The starting design is an antibody Fv, a paired heavy and light variable domain, set against a mostly helical nucleoid-associated protein from the Microgenomates group.

Target: MGLLDGVKQLGDLNQMRKTAQQIQSQLAAERVEVVKQTSKGTLKIVLTGDQKVLEVSLDGVRDYELEAALGEALYKSQMVAASKLQQLSGGMGGLMGGGGQ

Starting design: VH: EVQLVESGGGLVQPGGSLRLSCAASGFTSSRDVIHWVRQAPGKGLEWVASIDLYYRSTYYADSVKGRFTISADTSKNTAYLQMNSLRAEDTAVYYCARPGFLLLILFGTYWGQGTLVTVSS VL: DIQMTQSPSSLSASVGDRVTITCRASQSIYDLLAWYQQKPGKAPKLLIYSASILESGVPSRFSGSRSGTDFTLTISSLQPEDFATYYCQQRLDFYWTFGQGTKVEIK

A model of the two together, with the target as the first chain:
Amino acid sequence: MGLLDGVKQLGDLNQMRKTAQQIQSQLAAERVEVVKQTSKGTLKIVLTGDQKVLEVSLDGVRDYELEAALGEALYKSQMVAASKLQQLSGGMGGLMGGGGQ
Amino acid sequence: EVQLVESGGGLVQPGGSLRLSCAASGFTSSRDVIHWVRQAPGKGLEWVASIDLYYRSTYYADSVKGRFTISADTSKNTAYLQMNSLRAEDTAVYYCARPGFLLLILFGTYWGQGTLVTVSS
Amino acid sequence: DIQMTQSPSSLSASVGDRVTITCRASQSIYDLLAWYQQKPGKAPKLLIYSASILESGVPSRFSGSRSGTDFTLTISSLQPEDFATYYCQQRLDFYWTFGQGTKVEIK
């Protein structure tokens, strides 16, 4: 009950992390692009599949400070969402086991 | 399994410089954030600096701005803390840490063992 | 910057006691609050993240809760190995901030 259960739960958590890493690596190679004509020029935004900002440019000129700022905003939003999902699903156990026990 | 190992601590005179390293093994990513946290003898934990490896954004505590520089070499899975104009109050154990966050899943934060920096005559 | 006000700064307790430590954030940090245990000469050990989720291998006598910007760490029945210093930490910002710490001493 004690030690053996703890070792099993740790093993399941490590497998979940490995699976998430594999999916993240695949998503990191994907790109989603939006191009919009605006009064200030042609705006291009590119995100990766794992929701990192790859590019924000106006008329082909990248705005690296805006890329980083938007990236920080996305990171915070994602952390808040993750915290809520884990709280509502009963922590890591709910995510791993589909809510059974 | 992520493991973090700090190195580069030692004894240095006031006004001197020192460079700390934080080497990571196991899973690491050029998409992570790395933090330095210090603890002076008998005192609490104080955040020092952070670097976002993807955007290269850097963040500093007011107590170290202008004197410390955080950087990283993602090809070596290593972060650095360059400490210049060292003062006695910079004497501390320095830890590096990585938040455990991936694909909307929060894991626990990973910590190194710490490296001691002593600034005294 | 987000300030974390932790109380008490120290307390004396006996084995078996219920211990409560509180932390208040100066603004909303949602559930992005961690609790650490630290023993002399050792790195901080994560106990709880996301305000109430126990880290793997942490005994169930530890629990965390949130009410608005107020966070509580509870040890339901203090054990000899629990005499340590405890810290809260917000992780919403890249500018991490820690509470001042609570030293739990044997009575």

Numbering runs sequentially along each chain rather than following an antibody scheme. The structures are models, and every effect on binding reported here comes from computation, with no experiment behind it.

The heavy chain's third loop lays a hydrophobic stretch, F101 to F107, against the target's helices around A20 and A82. Its first and second loops reach the target's D50, K52 and V53, while the light chain runs along the target from E72 to G91.

## Step 1: heavy 57 and light 31

The edits are S to F at heavy position 57, which grazes target A68, and D to M at light position 31, which forms a salt bridge with target K84.

The modelled interaction gets weaker. The phenylalanine settles on target A68 and the methionine on target Q87, but the salt bridge is gone. The added packing probably fails to repay that loss.

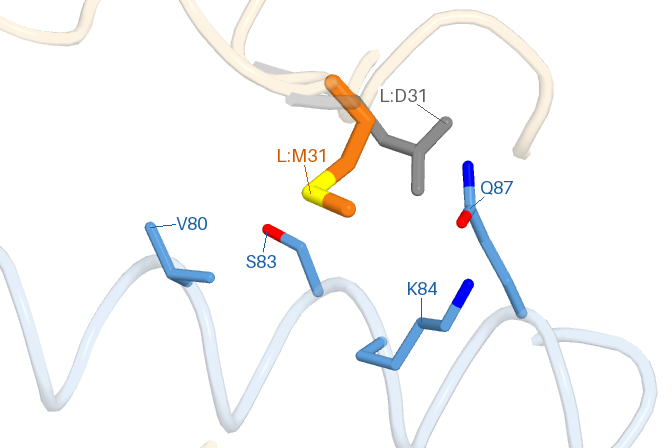
D to M at light position 31 near target V80, S83, K84 and Q87, with the old side chain gray, the new one orange and the target blue. These views use one predicted model apiece and draw its polar contacts as dashes; the discussion ignores those that don't recur across predictions.

## Step 2: heavy 55 and light 91

Y to F at heavy position 55 comes with R to S at light position 91. The tyrosine rests on target V53, A68 and G71 and hydrogen-bonds to the V53 backbone; the arginine only brushes target M79.

Predicted binding weakens. Heavy F55 packs against target E67, A68 and G71, but has no hydroxyl for the backbone bond. Heavy R31 also loses its polar links to target T48, D50 and K52, while light S91 remains marginal. The hydroxyl may help hold this edge of the interface in place.

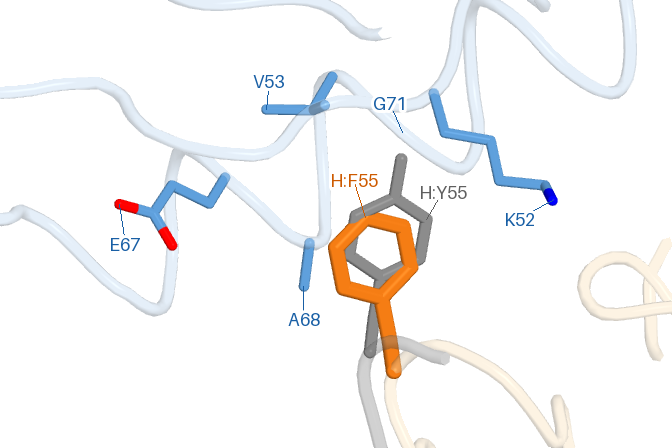
Y to F at heavy position 55, with target K52, V53, E67, A68 and G71.

## Step 3: heavy 104 and 107

Both edits are in the heavy chain: L to K at position 104, which lies against target Q78, and F to K at position 107, which lies against target R17 and M92.

The result is a weaker modelled interaction and a shifted pose. Heavy K104 just reaches target Y75, heavy K107 finds no lasting partner, and heavy F101 and L102 lose some packing. Lysines are costly to bury and likely suit this greasy loop poorly, especially near the target's positive R17.

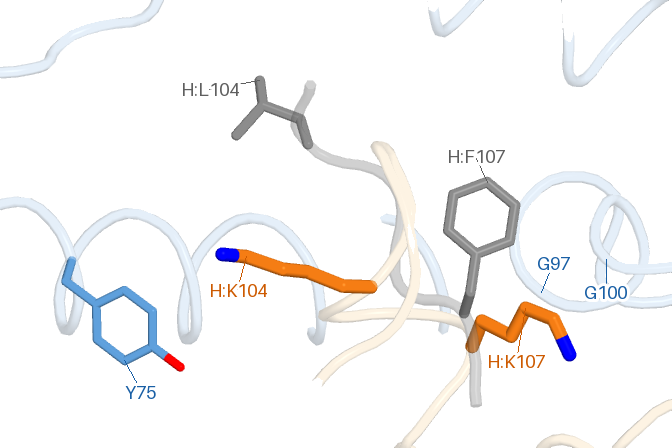
L to K at heavy position 104 and F to K at heavy position 107, with target Y75, G97 and G100 and the old binder laid onto the new pose.

## Step 4: heavy 54 and light 52

This step makes Y to S at heavy position 54 and S to G at light position 52. The tyrosine covers target K52 and V53 and bonds to the V53 backbone; the serine hydrogen-bonds to target Q87.

The computed interaction weakens. Heavy S54 hardly reaches target K52, light G52 makes no stable contact, and heavy R31 again loses its polar links. Both replacements seem too small to do their predecessors' work.

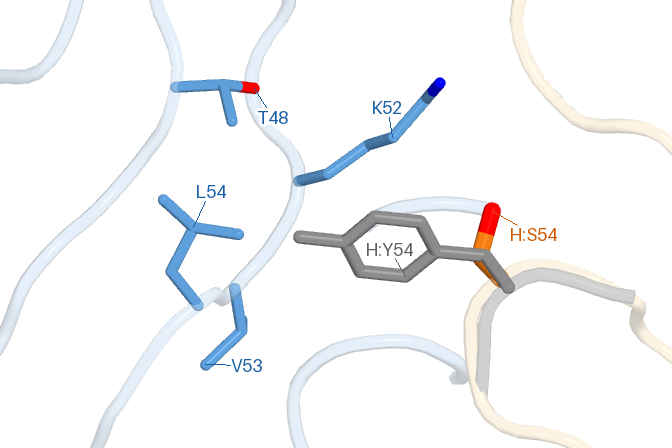
Y to S at heavy position 54, with target T48, K52, V53 and L54.

## Step 5: heavy 27 and 55

The heavy chain takes F to L at position 27, which touches target Q21, and Y to A at position 55, the tyrosine bonded to the backbone of target V53.

Binding is predicted to be weaker, and the pose moves. Heavy L27 now meets target K18, heavy A55 only skims target V53, and heavy R31 loses its salt bridge to target D50. As in step 2, removing the tyrosine may loosen this region.

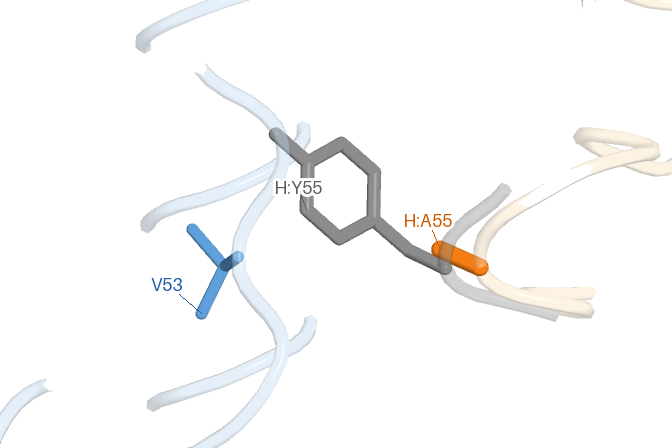
Y to A at heavy position 55 beside target V53, with the old binder laid onto the new pose.

## Step 6: heavy 31 and light 49

R to F at heavy position 31 replaces a residue that contacts target A28, T48 and K52 and pairs with target D50. Y to T at light position 49 replaces a framework residue that grazes target Q86 and M92.

The modelled interaction stays about the same, so the starting design remains the running best. Heavy F31 has no steady contact, but light T49 hydrogen-bonds to target Q86, and heavy L104 and L106 gain packing. Gains may offset losses, or the arginine may matter less than its contacts suggest.

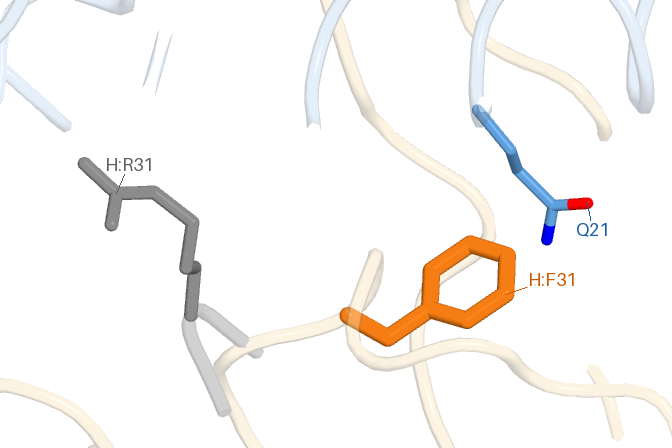
R to F at heavy position 31, with target Q21.

## Step 7: heavy 27 and light 93

Here the edits are F to A at heavy position 27, next to target Q21, and D to Y at light position 93, a salt-bridge partner of target K76.

Predicted strength hardly changes, and neither edit is kept. Heavy A27 bonds to target Q21 through its backbone, while light Y93 makes no lasting contact. Neither the old ring nor this salt bridge appears essential.

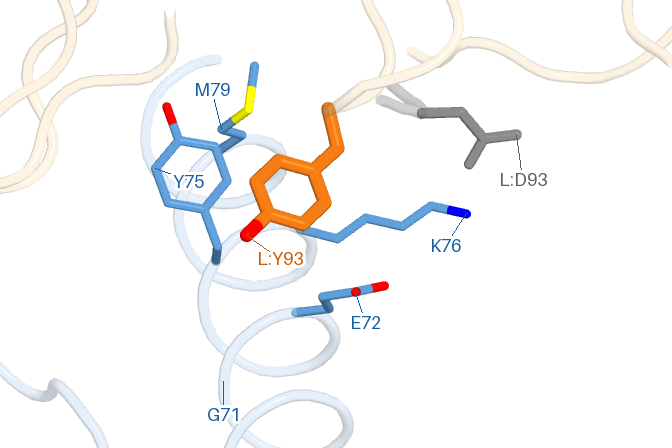
D to Y at light position 93, with target G71, E72, Y75, K76 and M79.

## Step 8: light 32 and 94

The light chain takes L to V at position 32, which sits on target M79 and V80, and F to Y at position 94, which sits on target E72 and Y75.

The modelled interaction gets stronger, making this the running best. Both residues keep their partners. Elsewhere, heavy L106 gains target M79, heavy F107 gains target A20, and light D31 hydrogen-bonds to target Q87. The shorter valine may let the helix nestle closer, though either edit could be responsible.

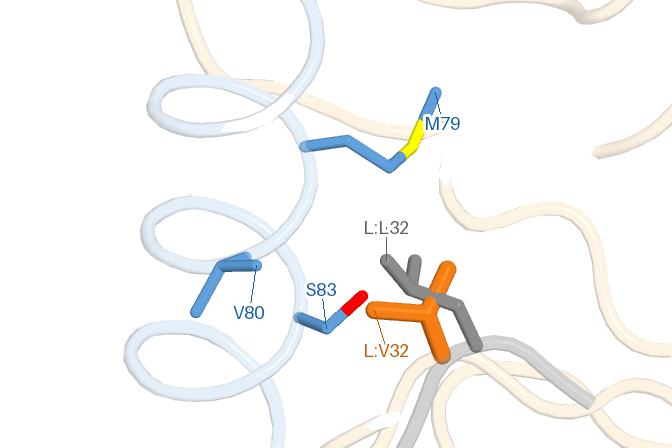
L to V at light position 32, with target M79, V80 and S83.

## Step 9: light 55 and 91

E to Q at light position 55, which has no regular target contact, is paired with R to N at light position 91, at the fringe of target M79.

Predicted binding strengthens, and both edits carry forward. Neither residue gains a contact. Light Y49 forms a hydrogen bond to target Q86, while light S52 loses its bond to target Q87 and some heavy-chain packing slips. The contacts do not clearly explain the gain.

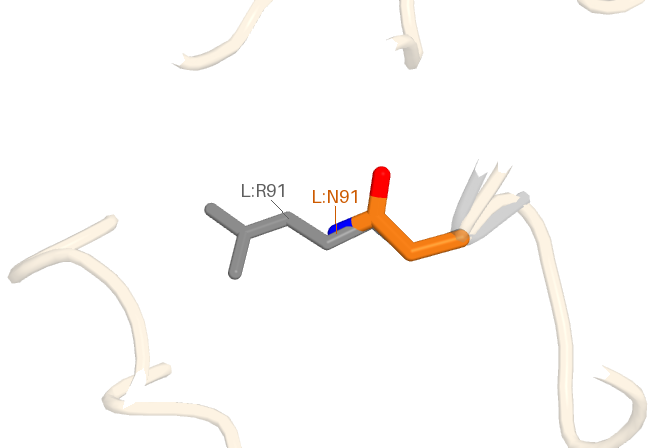
R to N at light position 91, with no target residue close enough to draw.

## Step 10: heavy 100 and light 49

This step combines G to Q at heavy position 100, which makes no steady target contact, with Y to N at light position 49, now bonded to target Q86.

In the model, the interaction weakens. Heavy Q100 bonds to target R17, but light N49 barely reaches target Q86. Heavy R31 loses its salt bridge and heavy F101 leaves target Q78. The lost bond at light 49 may matter, as may a side chain where glycine allowed the loop to bend.

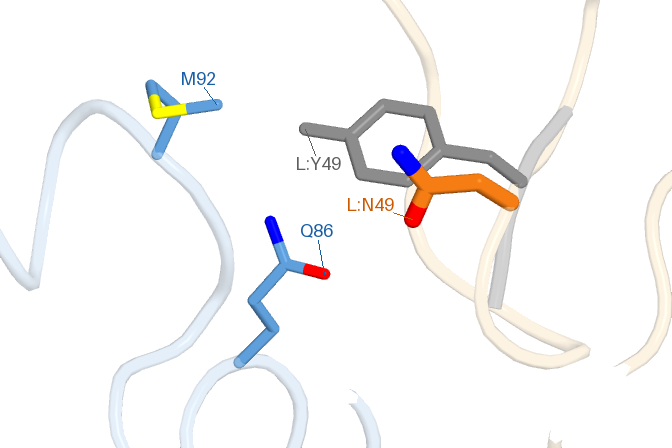
Y to N at light position 49, with target Q86 and M92.

## Step 11: heavy 102 and 105

The edits are L to T at heavy position 102, lying on target A20, Q21 and Q24, and I to W at heavy position 105, lying on target M16 and M92.

Expected binding gets weaker. Heavy T102 gives up target A20, and heavy W105 trades target M16 for Q86. Heavy L103 also leaves target A20, I23 and Q24 for D50. The altered sizes probably spoil the loop's fit along that helix.

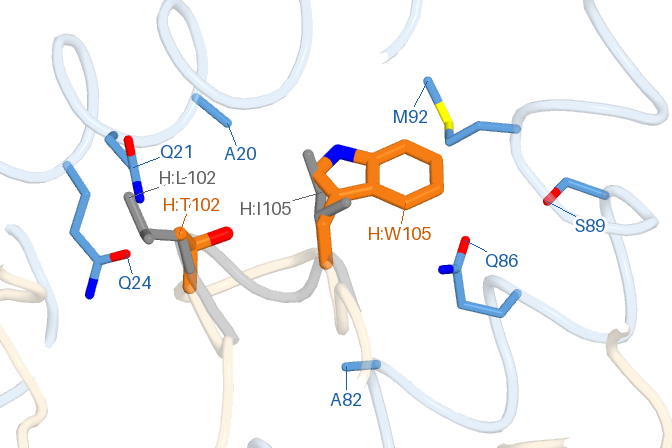
I to W at heavy position 105 and L to T at heavy position 102, with target A20, Q21, Q24, A82, Q86 and M92.

## Step 12: heavy 107 and 109

F to W at heavy position 107 enlarges a ring touching target M16, R17 and M92. It comes with T to I at heavy position 109, which has no stable target partner.

A weaker modelled interaction follows. Heavy W107 exchanges target M92 for A20, and heavy I109 stays uninvolved. Heavy L106 loses target A82, and light Y49 loses its bond to target Q86. The larger ring may displace its neighbours.

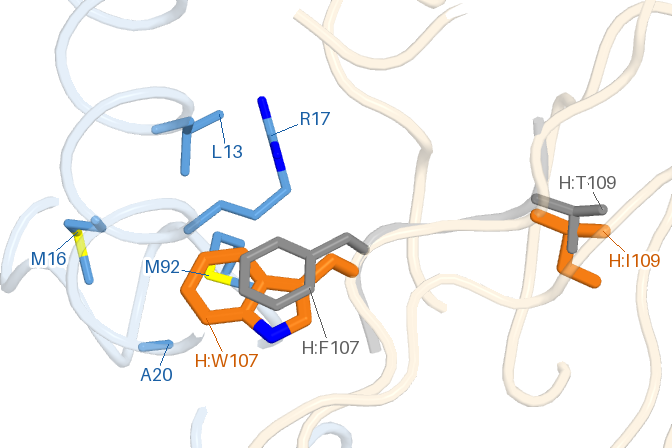
F to W at heavy position 107 and T to I at heavy position 109, with target L13, M16, R17, A20 and M92.

## Step 13: heavy 30 and light 30

The edits are S to D at heavy position 30, which lacks a steady target contact, and Y to E at light position 30, which leans on target V80.

The computed interaction gets stronger, and this becomes the running best. Light E30 still packs against target V80, and heavy D30 remains without a partner. Heavy R31 gains packing with target Q24, and heavy Y55 with target K52. Added negative charge may suit the target's lysines, although neither acid forms a salt bridge.

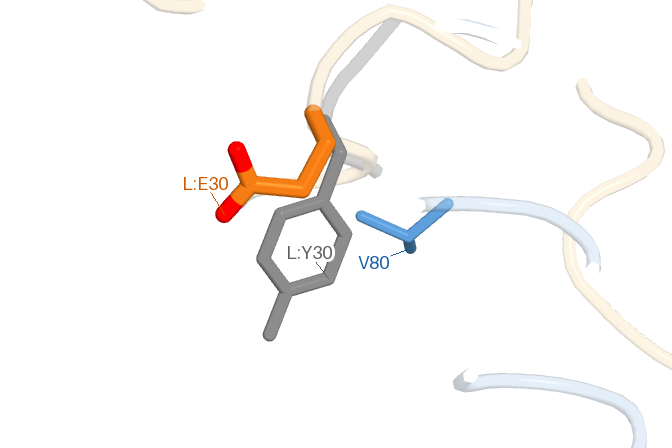
Y to E at light position 30, with target V80.

## Step 14: heavy 31 and light 52

R to Y at heavy position 31 accompanies S to N at light position 52. The arginine touches target Q24 and K52 and pairs with target D50; the serine grazes target Q87.

Predicted binding weakens. Light N52 packs against target Q87, but heavy Y31 scarcely meets target K52, and heavy Y54 loses its bond to the target V53 backbone. As in step 6, a ring fails to take over the arginine's contacts, perhaps with less compensation this time.

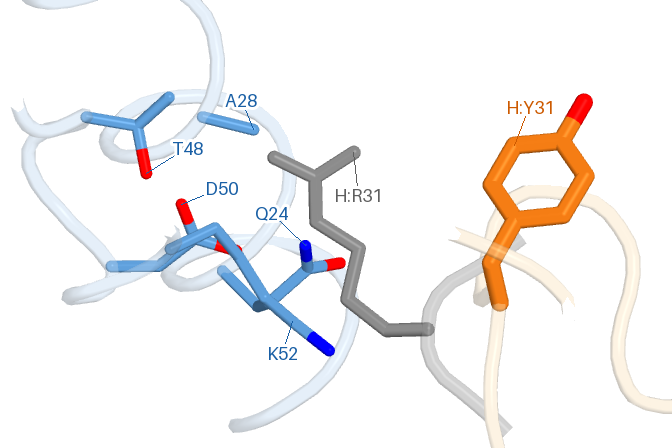
R to Y at heavy position 31, with target Q24, A28, T48, D50 and K52.

## Step 15: heavy 55 and light 56

Y to D at heavy position 55 joins S to G at light position 56. The tyrosine contacts target K52, V53, A68 and G71, with its backbone bond to V53; the serine brushes target Q9 and L13.

The modelled interaction gets far weaker, and neither edit is kept. The model cannot place the binder reliably, so there are no new contacts to read. Aspartate lacks the tyrosine's ring and reach and may be repelled by target E67, making it the likelier cause.

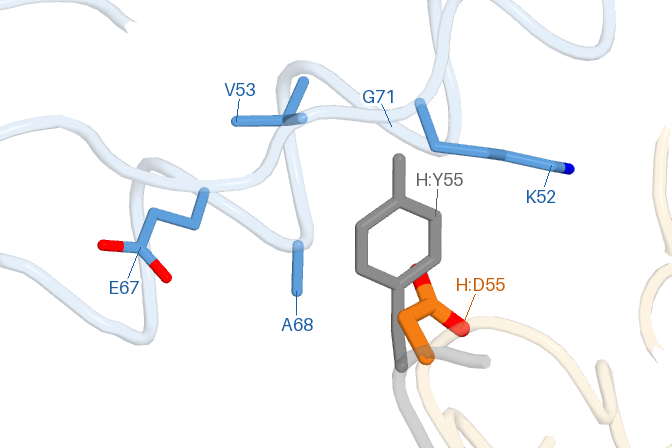
Y to D at heavy position 55, with target K52, V53, E67, A68 and G71 and the variant laid onto the earlier design's pose.

## What this target wants

The best design overall comes from step 13: VH: EVQLVESGGGLVQPGGSLRLSCAASGFTSDRDVIHWVRQAPGKGLEWVASIDLYYRSTYYADSVKGRFTISADTSKNTAYLQMNSLRAEDTAVYYCARPGFLLLILFGTYWGQGTLVTVSS VL: DIQMTQSPSSLSASVGDRVTITCRASQSIEDVLAWYQQKPGKAPKLLIYSASILQSGVPSRFSGSRSGTDFTLTISSLQPEDFATYYCQQNLDYYWTFGQGTKVEIK

It carries S to D at heavy position 30 and, in the light chain, Y to E at 30, L to V at 32, E to Q at 55, R to N at 91 and F to Y at 94. Its predicted interaction is far stronger than the starting design's, with a confidently modelled interface.

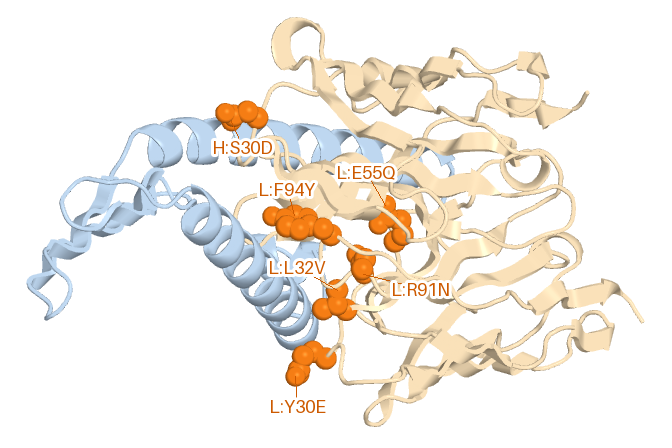
The whole final complex, with the target pale blue, the binder pale orange and side chains that differ from the start as orange spheres.

Because the edits came in pairs, individual preferences are inferences. The predictions favor a hydrophobic core from heavy F101 to F107, fitted against target A20, I23, M79, A82 and M92. They favor tyrosines at heavy 54 and 55, which both pack and bond to the target V53 backbone, and more tentatively arginine at heavy 31, facing target D50.

In the light chain, they favor aspartate at 31 for target K84, a compact hydrophobic residue at 32 for target M79 and V80, a hydroxyl at 49 for target Q86, and an aromatic at 94 for target E72 and Y75. The rim accepts acids at position 30 of both chains. By the same predictions, the things to avoid are lysine or bulky tryptophan in the hydrophobic heavy loop and the loss of either heavy-chain tyrosine at 54 or 55.